# Reshaping a minibinder, substitution by substitution

Our target is UPF0200 protein APE_1753.1, from Aeropyrum.

Target sequence: MASPNRLIVAVTGLPGSGKSVVARIVAEELGLEVKVMGDVVREETVRRGLEPTPENVERVARMLREELGRAAVAKLLAERLEPGRSYVLDGLRSVEEAEVLARAGWRVFIIGVYAPRKQRLERLMRRRRSGETLWEVLELRDASNIELGVGEALALSDYLIVNTGSLEDLEFEARRAARVAICGGDP

Starting binder: MDERIIKRLKNMSDDGLIQLFKIAAKTGDKELLRYVFKVITGRDIDEKTFRKLYEEFKSVIER

Predicted complex (target, then binder):
Amino acid sequence: MASPNRLIVAVTGLPGSGKSVVARIVAEELGLEVKVMGDVVREETVRRGLEPTPENVERVARMLREELGRAAVAKLLAERLEPGRSYVLDGLRSVEEAEVLARAGWRVFIIGVYAPRKQRLERLMRRRRSGETLWEVLELRDASNIELGVGEALALSDYLIVNTGSLEDLEFEARRAARVAICGGDP
Amino acid sequence: MDERIIKRLKNMSDDGLIQLFKIAAKTGDKELLRYVFKVITGRDIDEKTFRKLYEEFKSVIER
Repeated sequence: MASPNRLIVAVTGLPGSGKSVVARIVAEELGLEVKVMGDVVREETVRRGLEPTPENVERVARMLREELGRAAVAKLLAERLEPGRSYVLDGLRSVEEAEVLARAGWRVFIIGVYAPRKQRLERLMRRRRSGETLWEVLELRDASNIELGVGEALALSDYLIVNTGSLEDLEFEARRAARVAICGGDP
Repeated sequence: MDERIIKRLKNMSDDGLIQLFKIAAKTGDKELLRYVFKVITGRDIDEKTFRKLYEEFKSVIER
């Protein structure tokens, strides 16, 4: 059942870019549920009977890529989303993932979040010391193909946010992006 | 995607990538421009420069 109101606002950005903040603000602004791509892999790890340790999650992610290709997580997500609902997606990793979701019936609006590498590394090092975001650190270790996929999605995004300023600046841009996403360029 | 091309791009300096970007944009080589720009997205590029590259990228790709 295709609906003109079935929207996915997909947020992409390299680890440490601020993409998760953007996703949460967009979701708040639009009243939409957030789906985190990493959680899909954790859920699939559990579904396969494995403890969702970092090692098992990484192993399952590799298996999914071998079995279903670069868009594996998006294929699983498309099966699990409720038809006719809209979502914010945190962690789009490739244009292929957006294409999978579009074929499944969603209009996909991509927000790209860019931050210079030094700033991203500073944020990630702070998080590593506090133990907050192990998944983002693992993405850096496994980086090459993921970085290129995210880079392509960012390059082809519908809306660009550059995160070089304050948190307040980022929040303002995220709310603006959310409003653009629901308009679709249609006043 | 030719991994040899990507490896060579990743070994280039930020200035070298920006120069190659400008060449690819001027010649309309969309495939090269895509390769170069996605490598640029992982670099330490200031806001003004990145916005200019992004705008030019979108302009060329949409031709």

Every structure and binding effect here is computed, not measured, and could be mistaken.

## T41I+F50I+Y54K+E56I

Compared with the starting binder, our first parent sequence, T41I+F50I+Y54K+E56I shows a large loss of predicted affinity.

In the parent, T41 rests against target G151 and L154, and F50 against target Y114, L154 and L160. Binder Y54 covers target A155 and L160 and hydrogen-bonds to S157, while binder E56 has no lasting contact. The variant cannot be placed reliably. Disturbing three contacts on a largely hydrophobic surface may explain this, but we cannot blame any one substitution.

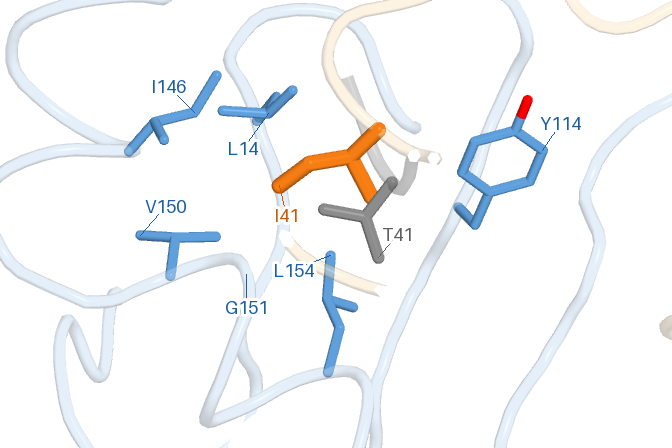
T41I, old side chain gray and new orange, with target residues including I146, G151 and L154 in blue. The close-ups each come from a single predicted structure, whose polar contacts are dashed; some don't hold up in repeat predictions, and the text doesn't count them.

## I6L+R34V+I61R

Next we score I6L+R34V+I61R. The predicted verdict is neutral, so we keep the parent sequence.

Binder position 6 loses target L148, and position 34 gives up glancing contacts with target E152 and L156. Arginine at 61 grazes target L156, as isoleucine does. The lost contacts seem to contribute little.

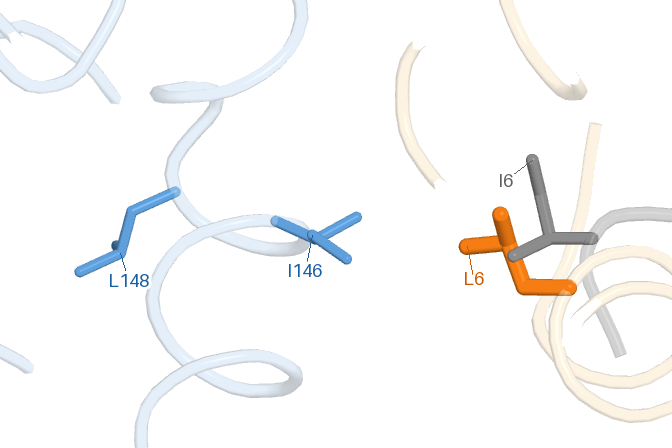
I6L beside target I146 and L148.

## I45Q+E47R+Y54N

Carrying I45Q+E47R+Y54N, the binder is severely impaired in predicted binding.

In the parent sequence, the I45 backbone hydrogen-bonds to target Y114, and binder E47 meets target V162 and bonds to T164. The variant reverses the charge at 47, removes the ring at 54, and finds no dependable placement. Any of the three substitutions could be responsible.

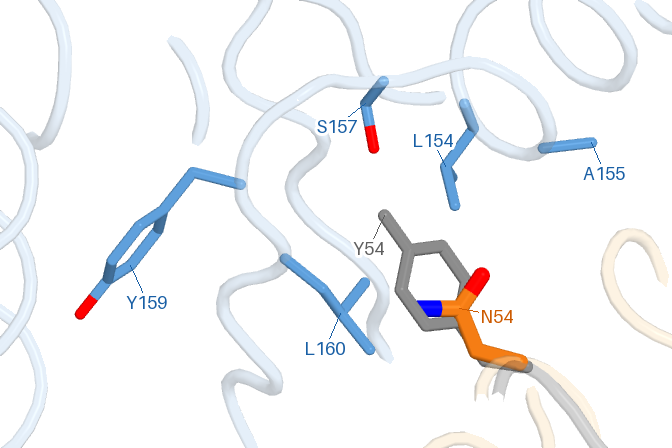
Y54N overlaid on the parent's pose, near target A155, S157 and L160.

## I6F+F37Y+D44W+K58N

Against the parent sequence, I6F+F37Y+D44W+K58N shows a steep drop in computed affinity.

Binder D44 ordinarily hydrogen-bonds to the backbone of target R117 and K118, a job suited to a small carboxylate and probably not to tryptophan. But the parent's I6, F37 and K58 also touch the target, at L148, A155 and S157 respectively. With the variant's placement uncertain, the cause stays open.

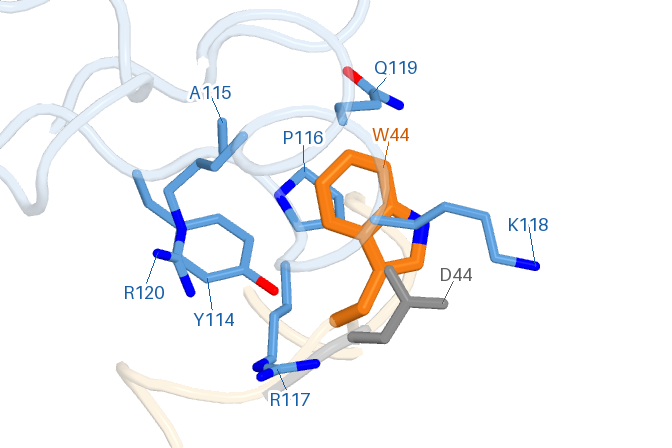
D44W overlaid on the parent's pose, near target P116, R117 and K118.

## K10H

Now we score K10H. The verdict is a large predicted gain, and this variant becomes the parent sequence.

Lysine, on the binder's first helix, hydrogen-bonds to target S144, whereas histidine only brushes target E147. The gain belongs to this substitution, yet the contacts do not explain it.

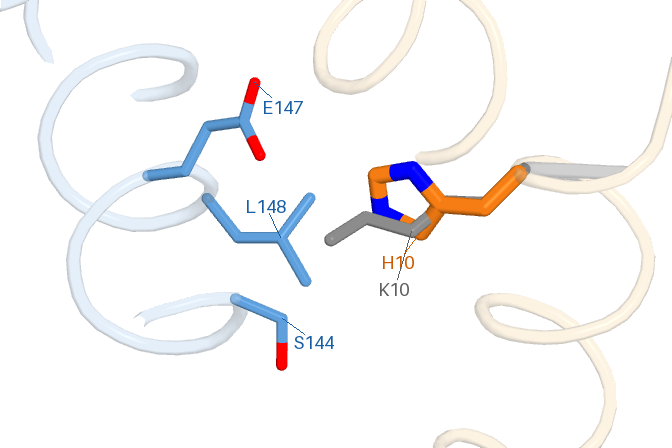
K10H beside target S144, E147 and L148.

## Y54Q

With Y54Q, the binder is predicted to bind far more weakly than its new parent.

Glutamine keeps the contacts with target A155 and L160, still bonds to S157, and trades a backbone bond with S157 for bonds with L154 and A155. Elsewhere, binder D44 and R51 gain contacts, while binder E47 loses its bond to target T164. In this setting, the new polar contacts may not repay the loss of a broad aromatic face.

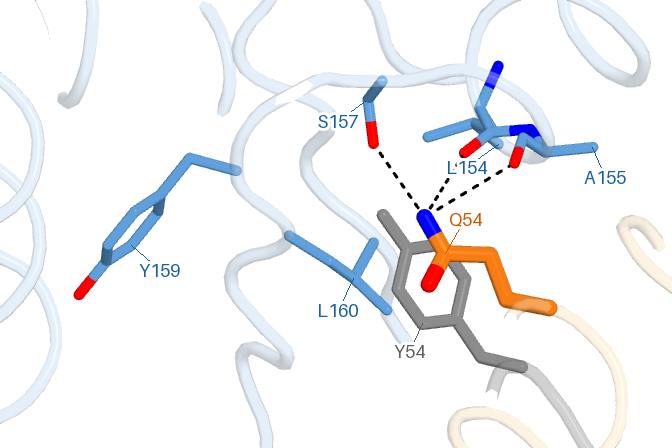
Y54Q beside target L154, A155, S157 and L160.

## G42Q

Relative to the parent sequence, G42Q shows a large loss of modelled affinity.

Binder G42 ends the third helix, its backbone bonded to target R120. Glycine permits tight turns and close approaches, so a longer side chain may be hard to fit among these particular neighbours. We have no trustworthy pose to check that against.

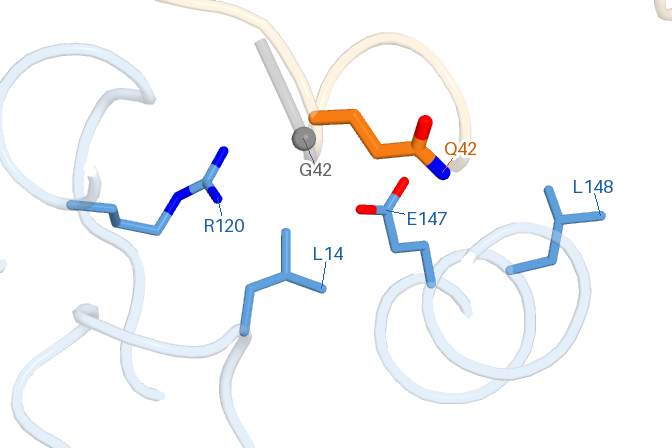
G42Q beside target L14, R120, E147 and L148.

## H10F+R34I+F37W+E47D

We score H10F+R34I+F37W+E47D, and the verdict is a heavy predicted loss.

The variant gives up the helpful H10 and replaces the peripheral R34. It also enlarges the ring lying on target A155 and shortens the side chain reaching target V162 and T164. No clear binding arrangement emerges, and we cannot separate these effects.

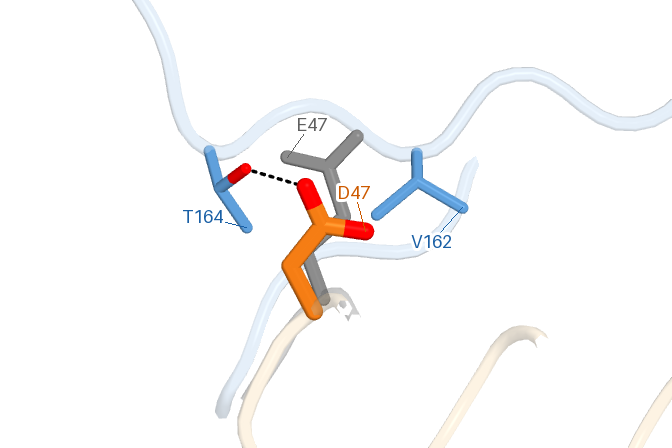
E47D beside target V162 and T164.

## F37Y+I40L+E47H+Y54M

Carrying F37Y+I40L+E47H+Y54M, the binder is expected to bind much less well than the parent sequence.

Binder I40 only skims target Y114, but the other three positions make firmer contacts. A hydroxyl near target A155, or altered hydrogen bonding to target T164 and S157, could be costly. These are guesses, since the variant has no convincing pose.

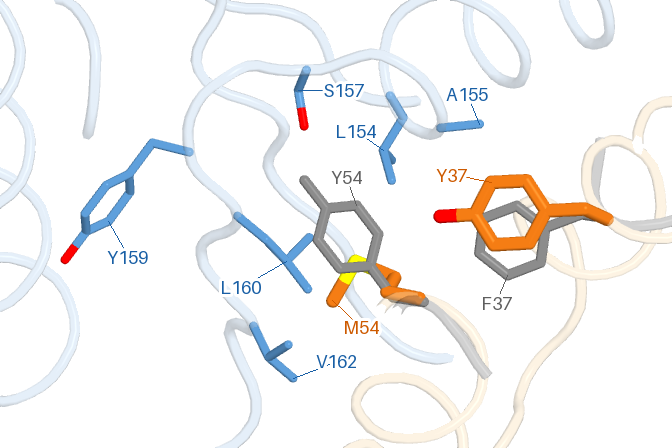
Y54M and F37Y overlaid on the parent's pose, near target L154, A155, S157 and L160.

## R34Q+F37Y+K38L+F57W

Compared with the parent sequence, R34Q+F37Y+K38L+F57W shows sharply lower predicted affinity.

Here the binder moves. Its positions 34, 37 and 38 let go of the target helix bearing E152, A155 and L156. Binder position 57 leaves target A155 and L156 and just reaches target P54. This is our third large loss involving F37Y, although always alongside other substitutions.

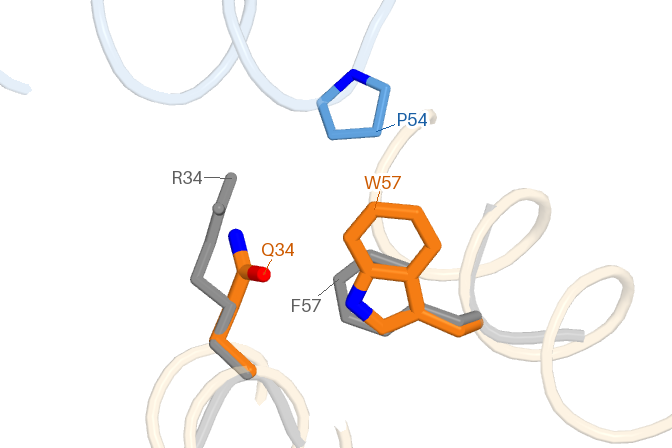
F57W and R34Q near target P54, with the parent overlaid on the variant's pose.

## R43E

Scoring R43E gives us a large predicted loss.

Binder R43 sits in a loop and bonds through its backbone to target Y114 and R117. Glutamate has the same backbone, yet the variant cannot be docked with confidence. Perhaps negative charge is unwelcome here, next to the binder's own D44.

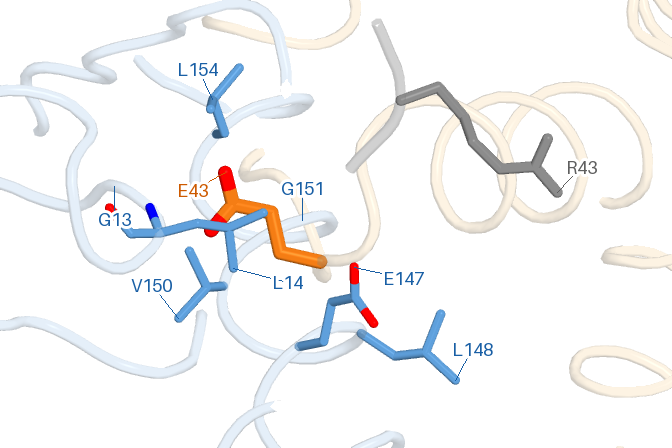
R43E overlaid on the parent's pose, with target L14, E147, L148 and L154.

## F50M

With F50M, the binder is impaired in computed binding, and the K10H variant remains our parent sequence.

Methionine retains target Y114 and L160 but misses L154. Binder Y54 also loses a hydrogen bond to target S157, although binder D44 gains contact with target R117. In this parent, a flexible chain may fill the hydrophobic patch less well than a ring.

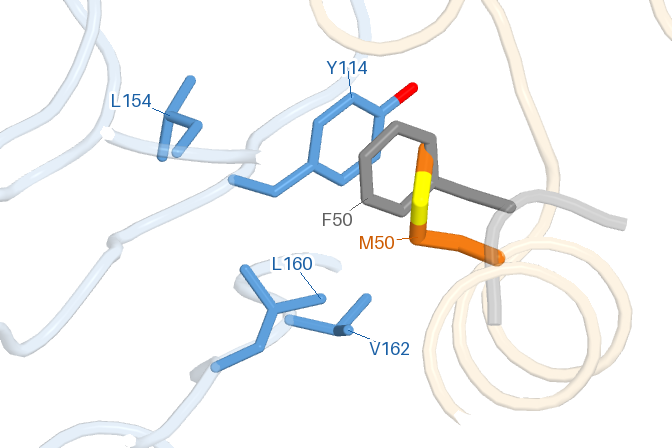
F50M beside target Y114, L154, L160 and V162.

## K38D+G42Q+F50M+Y54Q

Against the parent sequence, K38D+G42Q+F50M+Y54Q shows a gain in predicted affinity, and we carry all four forward.

Notice that three of these lose on their own. Now binder position 38 moves from target E152 to I146. Binder Q42 lies against target D142 and I146, in place of glycine's bond to R120. Binder M50 keeps target Y114, and binder Q54 bonds to the backbone of target L154, A155 and S157. Binder F37 also gains target L154, while the bond to target T164 disappears.

Perhaps the binder settles slightly differently, making room for both glutamines. K38D is the only newcomer, but we never see it alone, so the credit goes to the combination.

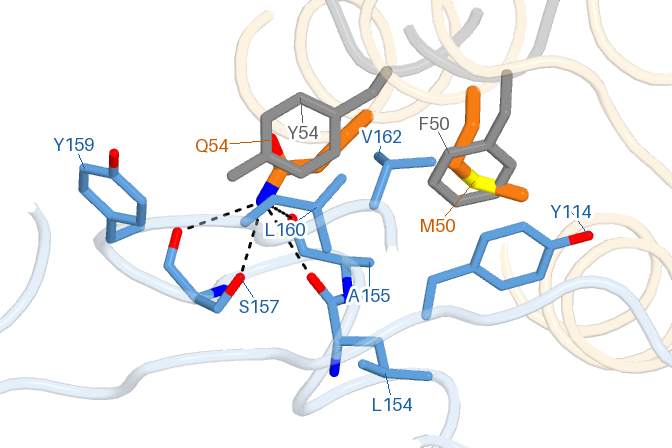
Y54Q and F50M beside target Y114, A155, S157 and L160.

## T41V+R51H+F57Y

We score T41V+R51H+F57Y. The verdict is a predicted gain, giving us a new parent sequence.

Valine resembles threonine in size but lacks its hydroxyl, which plausibly suits their shared partner, target L154. Binder H51 keeps target V162 and rests against L160, where arginine bonds to the backbone. Binder Y57 preserves the ring on target A155 and L156. Better packing may be the reason, though no single substitution can claim it.

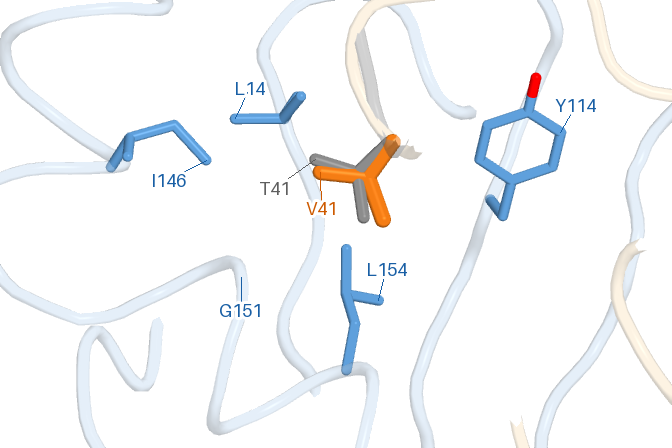
T41V beside target Y114, I146, G151 and L154.

## I6K+T27K+Y35N+R43Q

Carrying I6K+T27K+Y35N+R43Q, the binder is essentially unchanged in predicted binding, so the parent sequence stands.

Binder positions 6, 27 and 35 have no persistent target contact before or after. Binder Q43 preserves both backbone bonds, to target Y114 and R117. Arginine therefore seems dispensable here, which fits a charge problem for R43E, although that variant has a different parent.

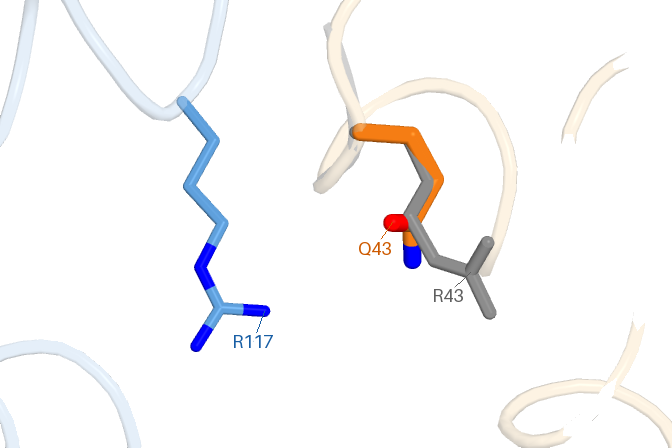
R43Q beside target R117.

## What this target wants

Our best design carries K10H+K38D+T41V+G42Q+F50M+R51H+Y54Q+F57Y. It has a confidently modelled interface and is predicted to bind far better than the start.

Final binder: MDERIIKRLHNMSDDGLIQLFKIAAKTGDKELLRYVFDVIVQRDIDEKTMHKLQEEYKSVIER

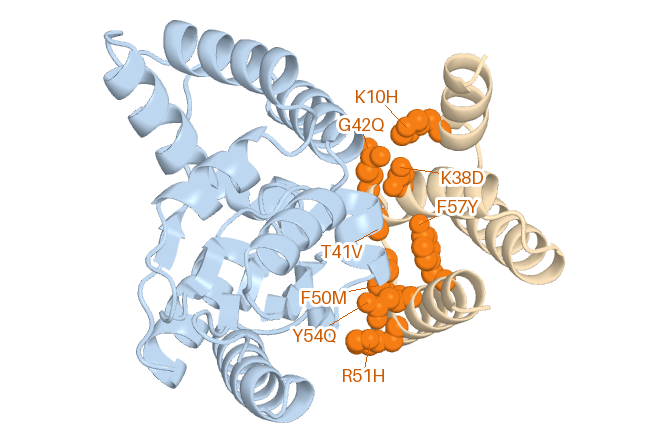
The final complex, target pale blue and binder pale orange, with side chains that differ from the start as orange spheres.

The predictions favor a binder loop at 43–45 that hydrogen-bonds to target Y114, R117 and K118, through its backbone and the small, acidic D44. They favor nonpolar packing from binder F37, V41 and M50 across target Y114, L154, A155 and V162, with rings at binder 51 and 57 against target L160 and L156.

Binder position 54 does best with a side chain that both packs and hydrogen-bonds near target S157: tyrosine originally, or glutamine together with binder D38, Q42 and M50. Histidine is favored at binder position 10, for unclear reasons.

The predictions argue against glutamate at 43, and against introducing G42Q, F50M or Y54Q alone. More tentatively, they discourage larger rings at 37 and bulk at 44. Above all, they favor judging substitutions in context, because one that loses alone can belong to a better combination.